# Two Helices on a Mostly Greasy Patch: Changing a Minibinder Against ACP S-Malonyltransferase

## The site and the starting contacts

The target was ACP S-malonyltransferase from Planctomycetota, possibly one domain of it. Its site posed a mixed problem. Greasy and aromatic side chains offered a surface to cover, but acidic, basic and amide groups sat among them, and these lose out if buried without a partner.

Target sequence: MRAIMADNDVHGQMNVMVSLLDSEAWREIWLGLNLSVRTFADLCLSHDVSDAVLWQACQKEQIVLITANRNKDGVDSLEATILACNTLTSLPVLTLADPNQISLSRPYANRVVESMLQYLLYIDNYRGVGRLWLP

The binder was a 65-residue minibinder that met this site with its second and third helices.

Starting binder sequence: MERRRELAERVERLMEELEEVMRDPEAFRYVVSEILAILRTGDLTSEFKRAVLYFLLEMKIRAEQ

Predicted complex (target, then binder):
Amino acid sequence: MRAIMADNDVHGQMNVMVSLLDSEAWREIWLGLNLSVRTFADLCLSHDVSDAVLWQACQKEQIVLITANRNKDGVDSLEATILACNTLTSLPVLTLADPNQISLSRPYANRVVESMLQYLLYIDNYRGVGRLWLP
Amino acid sequence: MERRRELAERVERLMEELEEVMRDPEAFRYVVSEILAILRTGDLTSEFKRAVLYFLLEMKIRAEQ
Repeated sequence: MRAIMADNDVHGQMNVMVSLLDSEAWREIWLGLNLSVRTFADLCLSHDVSDAVLWQACQKEQIVLITANRNKDGVDSLEATILACNTLTSLPVLTLADPNQISLSRPYANRVVESMLQYLLYIDNYRGVGRLWLP
Repeated sequence: MERRRELAERVERLMEELEEVMRDPEAFRYVVSEILAILRTGDLTSEFKRAVLYFLLEMKIRAEQ
């Protein structure tokens, strides 16, 4: 694992989370993980790419995708892609349970960051599970 | 308050066990998984959870020597 990345639907939430990762509470843990934050531009991806293309690109680059996308409908949905393509070594997708609360509640956003760091610190223990929830 | 204290004491015992098994990757992974499961579901203070996460980072670095 080399990085985390926000899906289109959670760009604002990622900005809040990155601000918290740089805070006195989390900065040392975050820096110790030696991870970067990647964007669609960093992967040379259009924002219009399908969930399947996005998921595959993240797996290839060893990036943990953060999203609020729960779509199960259609063959190219994120859920369908995970079902069809996830292996025992695949990185999980981290899904925000309540993205609006991240913007509205500092304590909630802090719980999300804490939960994310719990997963990222030992991410190899979660390879193959497909989807995990935040917080 | 007593339940929270008991849970923290259980985590602290697992942290001690983690140091004892540092050279056994399978046991190390198992003990880490137990600690993280408690942090995820347990009623613990944010300060305690941060301290445990910092400890787990240090253990990860030492284990990768």

On the target, I29, L33, L117, L121 and Y122 supplied much of the greasy surface, while E28, R111, E114, S115, Q118 and N125 supplied polar groups. Structures and outcomes alike were computed, not measured: a model generated each interface, and scoring it gave the predicted effect on binding. Each design below changed the best design so far, at first the starting binder.

## Helix 3 at positions 54 and 56

Carrying Y to S at position 54 and L to F at position 56, the binder formed an interaction predicted to be far weaker than that of the best design so far, which stayed unchanged. Binder Y54 had lain against target E28 and I29; S54 only grazed I29. F56 kept its packing on Y122 but lost L121 and a backbone hydrogen bond to Y122. Serine was probably too small to cover the surface tyrosine had covered, though the pair leaves the blame unassigned.

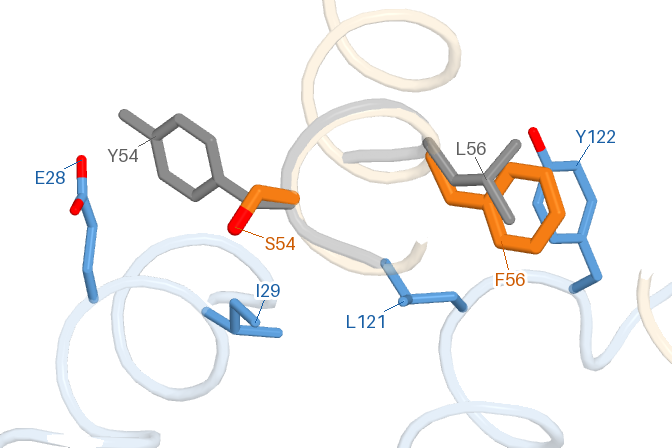
Y to S at position 54 and L to F at position 56, near target E28, I29, L121 and Y122, with old side chains gray, new ones orange and the target blue. Dashes in these pictures mark polar contacts in a single prediction; some don't hold up in repeat predictions, and the text doesn't count them.

Entry for the design with S to D at position 33 and L to P at position 56. Predicted verdict: a badly impaired binder, not carried forward. S33, on helix 2, had made slight contact with target N125, and L56 had packed on L121 and Y122. Neither replacement could be placed reliably. Proline tends to disrupt helices, which may have contributed.

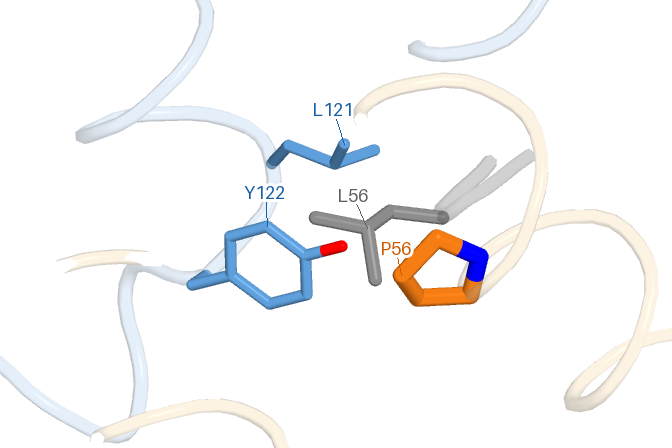
L to P at position 56, near target L121 and Y122.

## Helix 2 at positions 33 and 40

After S to N at position 33 and I to Y at position 61, the binder was predicted to bind about as before, so neither change was kept. N33 gained a hydrogen bond to target N125 and packed on it, a natural match between two amides. Y61 packed on G32 and bonded to its backbone, where I61 had made no steady contact. The contacts don't explain why these additions brought no predicted gain.

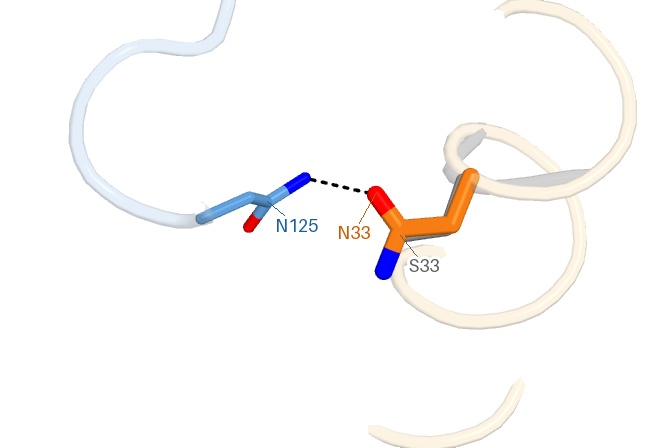
S to N at position 33, beside target N125.

Binding with R to P at position 40 and K to I at position 60 was predicted to worsen sharply, and the best design so far stood. R40 had hydrogen-bonded to S115, Q118 and Y119 and to the backbone of S115 and P135; K60 had packed on L121 and Y122. No dependable placement emerged for either new residue. Proline's side chain cannot hydrogen-bond, so the loss of arginine's polar contacts is a plausible part of the cause.

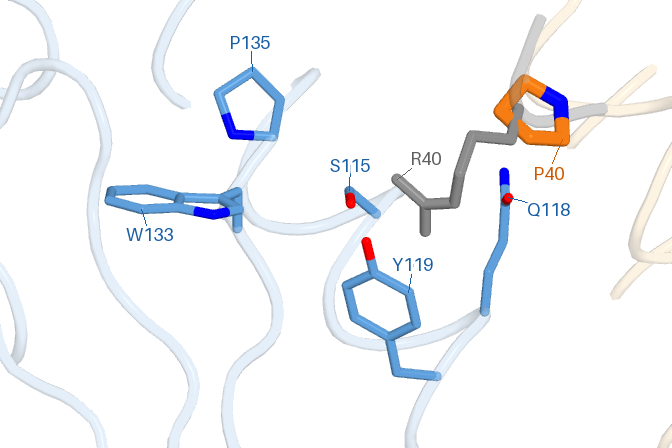
R to P at position 40, near target S115, Q118, Y119, W133 and P135.

## Along helix 3, from position 46 to position 60

Carrying Y to L at position 54 and L to M at position 56, the binder formed an interaction predicted to be weaker than that of the best design so far, and both changes were dropped. L54 still covered E28 and I29, and M56 kept Y122 and the backbone hydrogen bond to it, but not L121. Leucine lacks tyrosine's aromatic ring and hydroxyl, which may have mattered at position 54.

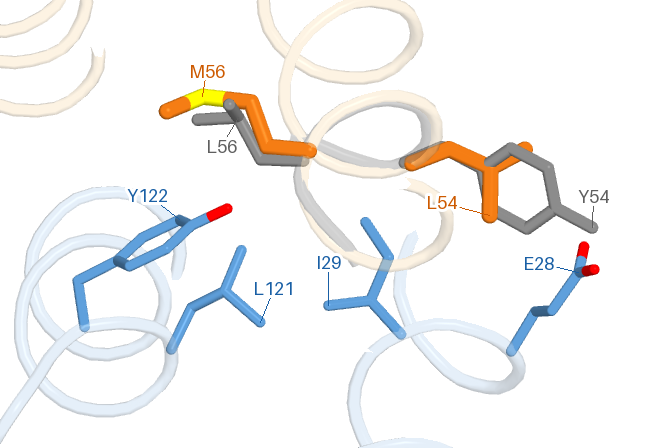
Y to L at position 54 and L to M at position 56, near target E28, I29, L121 and Y122.

Entry for the design with S to A at position 33 and M to Y at position 59. Predicted verdict: an impaired binder, not carried forward. A33 grazed N125 much as serine had, and Y59 touched Y122 as lightly as methionine had. Nearby, K60 lost its packing on Y122. These small differences don't clearly explain the result.

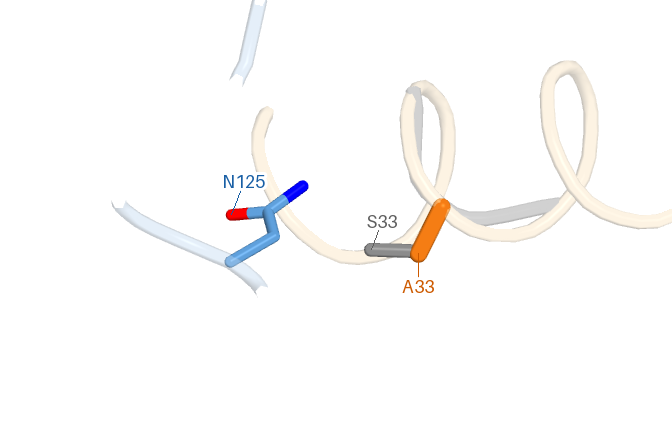
S to A at position 33, beside target N125.

After S to K at position 46 and K to H at position 60, the binder was predicted to bind far more loosely, and the previous best remained. S46 had only brushed target E114, while K60 had packed on L121 and Y122 and made a backbone hydrogen bond to Y122. Neither new side chain settled into a trustworthy position. Histidine is shorter than lysine and usually uncharged, a possible factor at position 60.

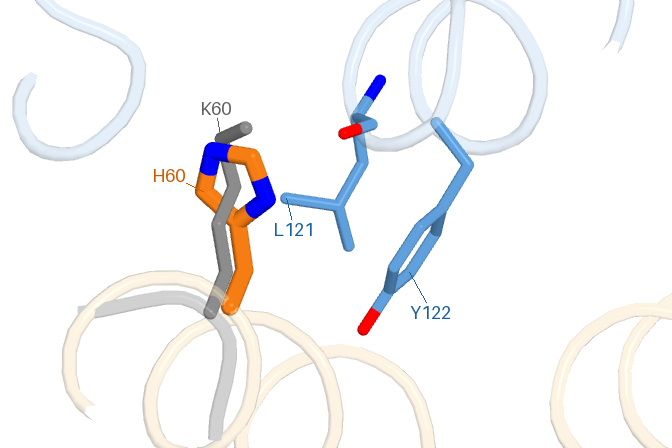
K to H at position 60, near target L121 and Y122.

Binding with L to I at position 53 and Y to N at position 54 was predicted to worsen, so both original residues stayed. I53 kept W26 and Q118 and added I29, while N54 held I29 but gave up E28. Asparagine is smaller and more polar than tyrosine, so poorer cover at position 54 may have outweighed the gain next door.

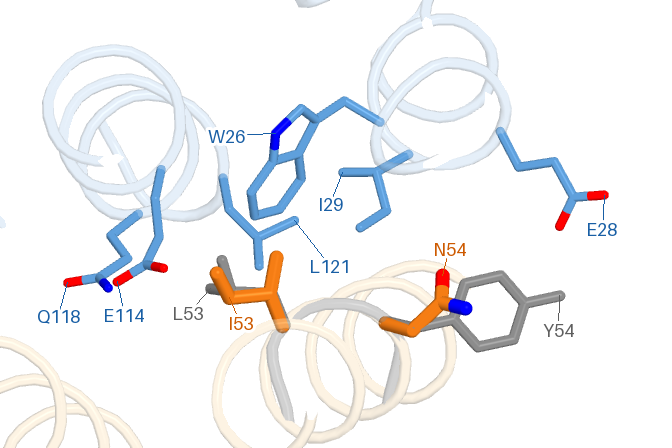
L to I at position 53 and Y to N at position 54, near target W26, E28, I29, E114, Q118 and L121.

## Position 53 and its neighbors

Carrying R to K at position 29 and L to M at position 53, the binder formed an interaction predicted to be stronger than that of the best design so far. Both changes were carried forward. K29 kept its positive charge and its packing on N125. M53 held W26 and Q118 and also reached E114, L117 and L121. Methionine's long, flexible side chain probably suited this broad patch, although the two changes were never separated.

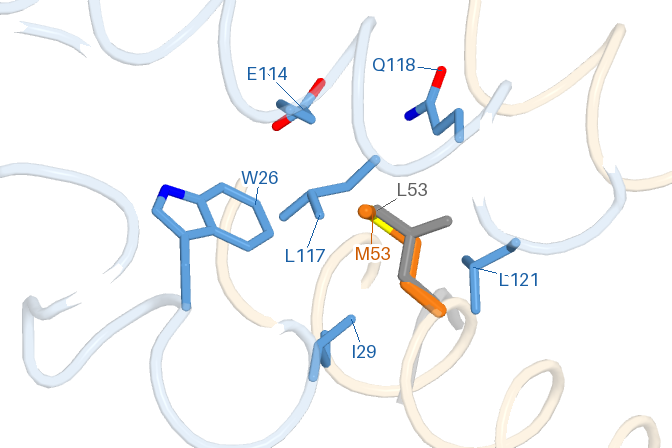
L to M at position 53, near target W26, I29, E114, L117, Q118 and L121.

Entry for the design with R to V at position 50 and M to Y at position 53. Predicted verdict: an impaired binder, so R50 and M53 stayed. V50 kept W26 but lost A25. Y53 gained hydrogen bonds to E114 and Q118 and touched I29, yet lost L117, and neighboring K49 no longer packed on E114. Valine's shorter, uncharged side chain may have cost some contact at position 50.

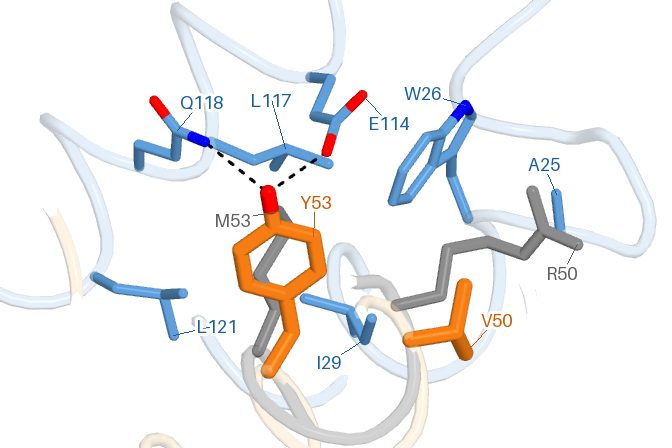
R to V at position 50 and M to Y at position 53, near target A25, W26, I29, E114, L117, Q118 and L121.

After M to D at position 53 and L to A at position 56, the binder was predicted to bind far more loosely, and neither change was kept. M53 had covered a largely greasy patch, and L56 had packed on Y122. Neither replacement had a reliable modelled position. An aspartate at position 53 would probably be unwelcome among greasy groups and near the like charge of E114.

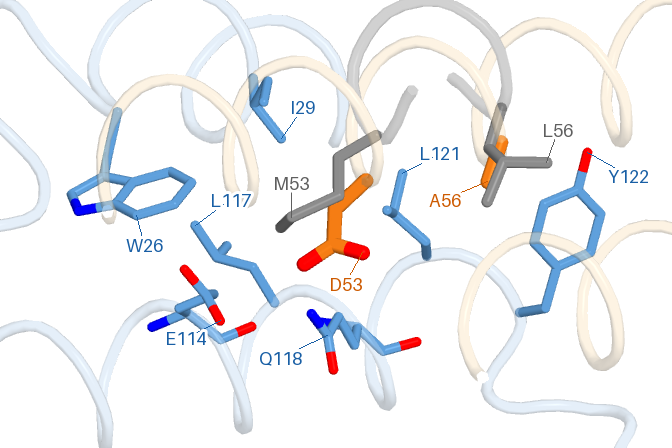
M to D at position 53 and L to A at position 56, laid onto the earlier design's pose, near target W26, I29, E114, L117, Q118, L121 and Y122.

Binding with S to W at position 33 and M to F at position 59 was predicted to worsen, leaving the best design so far in place. Despite its size, W33 made no more than slight contact with N125, and F59 did no better against Y122. The contacts hardly changed, so they don't account for the loss.

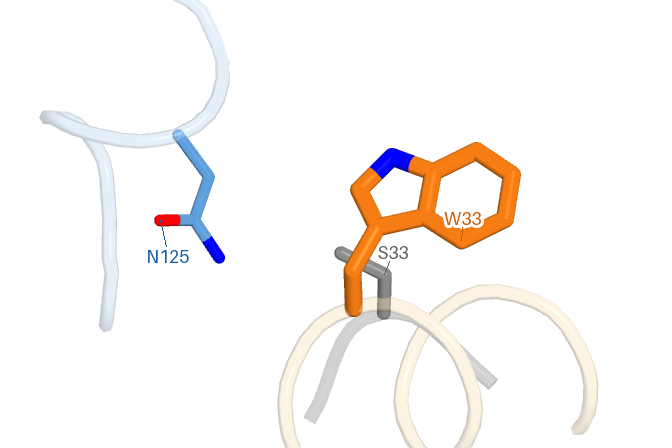
S to W at position 33, beside target N125.

Carrying R to K at position 40 and M to Y at position 53, the binder formed an interaction predicted to be far weaker than that of the best design so far, and both changes were dropped. K40 merely skimmed S115, Q118, Y119 and P135, without arginine's hydrogen bonds. Y53 again bonded to E114 and Q118 but missed L117. Lysine has fewer hydrogen-bonding groups than arginine, a likely handicap at position 40.

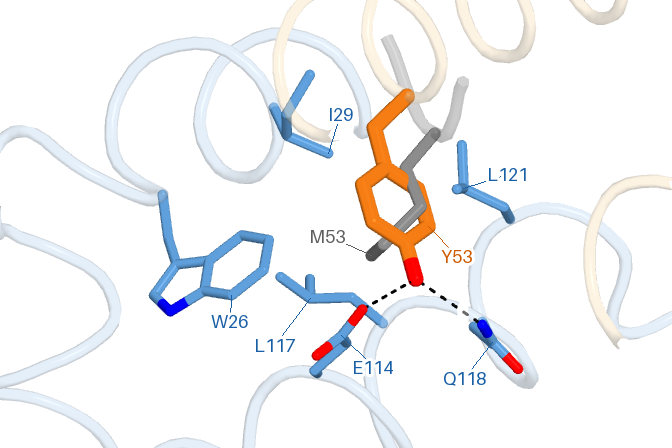
M to Y at position 53, near target W26, I29, E114, L117, Q118 and L121.

## The polar groups along helix 2

Entry for the design with K to Q at position 29 and K to S at position 60. Predicted verdict: a badly impaired binder, so both lysines stayed. Q29 still packed on N125 and even gained a hydrogen bond to it; S60 kept its packing on Y122 and its backbone hydrogen bond. The listed contacts therefore don't explain the drop, though losing two positive charges may have contributed.

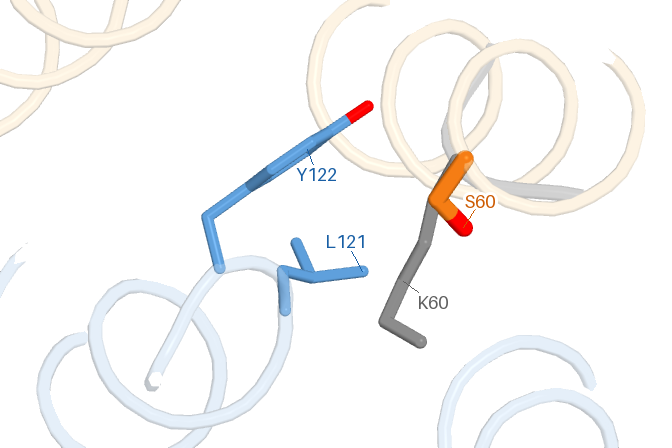
K to S at position 60, near target L121 and Y122.

After S to N at position 33 and R to Q at position 40, the binder was predicted to bind more tightly, and both changes were carried forward. N33 again paired with N125. The side chain of Q40 bonded to S115, its backbone and Q118, while Q40's own backbone bonded to R111; R40's bonds to Y119 and P135 were gone. Glutamine's neutral amide probably suited these polar groups, but the two changes came together.

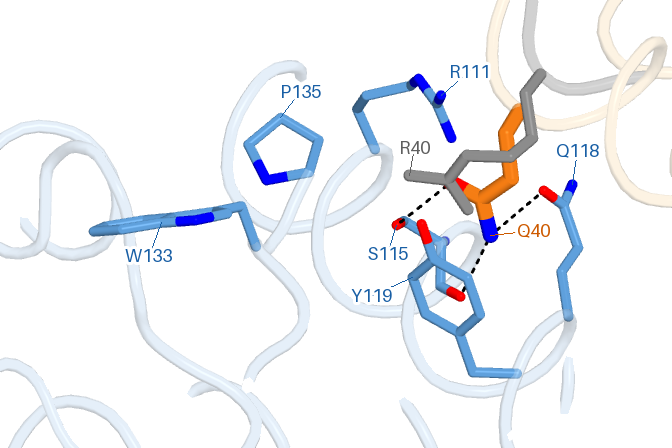
R to Q at position 40, near target R111, S115, Q118, Y119, W133 and P135.

## From the center to the charged rim

Binding with N to Y at position 33 and M to Q at position 53 was predicted to worsen sharply, and N33 and M53 remained. N33 had bonded to N125, and M53 had packed on W26, I29, E114, L117, Q118 and L121. Neither newcomer could be positioned with any assurance. Glutamine is close to methionine in size but more polar, perhaps a poor trade on greasy surface.

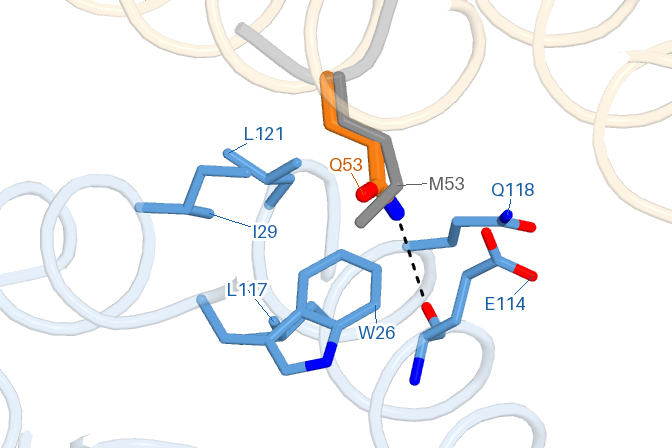
M to Q at position 53, near target W26, I29, E114, L117, Q118 and L121.

Carrying L to F at position 39 and K to L at position 49, the binder formed an interaction predicted to be far weaker than that of the best design so far, so neither change was kept. F39 still packed on Q118. L49 only skimmed E114, where K49 had packed and formed a salt bridge, and Q40 lost its contacts with S115. Removing the positive charge opposite E114 was a likely cost.

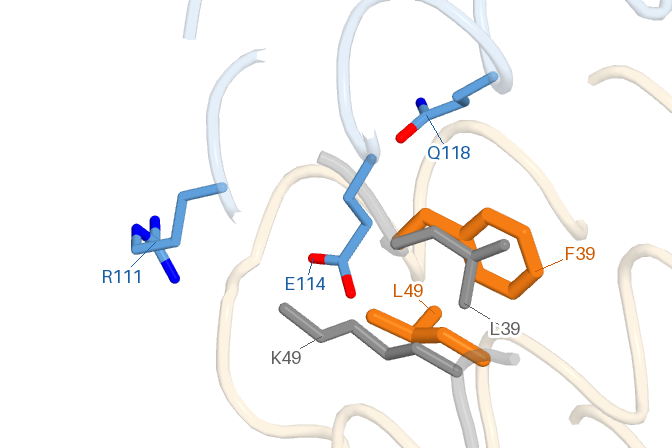
L to F at position 39 and K to L at position 49, near target R111, E114 and Q118.

The best design overall therefore carried K29, N33, Q40 and M53, and was predicted to bind far better than the starting binder.

Final binder sequence: MERRRELAERVERLMEELEEVMRDPEAFKYVVNEILAILQTGDLTSEFKRAVMYFLLEMKIRAEQ

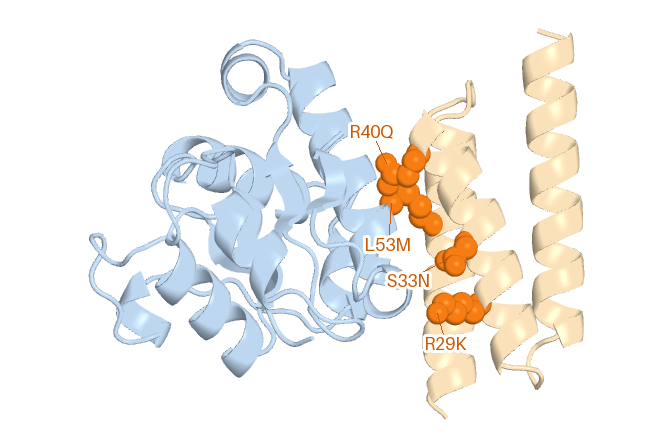
The whole final complex, with the target pale blue, the binder pale orange and the side chains that differ from the start shown as orange spheres.

## What this target wants from a binder

The predictions favored a long, flexible, greasy side chain at position 53, facing W26, I29, L117 and L121. Methionine served there; tyrosine, aspartate and glutamine appeared only in weaker designs. Tyrosine at position 54, over E28 and I29, and leucine at position 56, against Y122, were never improved upon.

Polar positions needed matched partners. Glutamine at position 40 suited S115 and Q118, and asparagine at position 33 suited N125, although asparagine brought no gain when first tried. Lysine was favored at position 49, opposite E114, and at positions 29 and 60, where every uncharged or mostly uncharged replacement fell short.

What to avoid, on these predictions, is proline within either helix, an acid at position 53, small side chains at position 54 and the loss of lysine at position 49. Every design changed two residues at once, so these lessons remain provisional, and extra contacts alone did not guarantee a better prediction.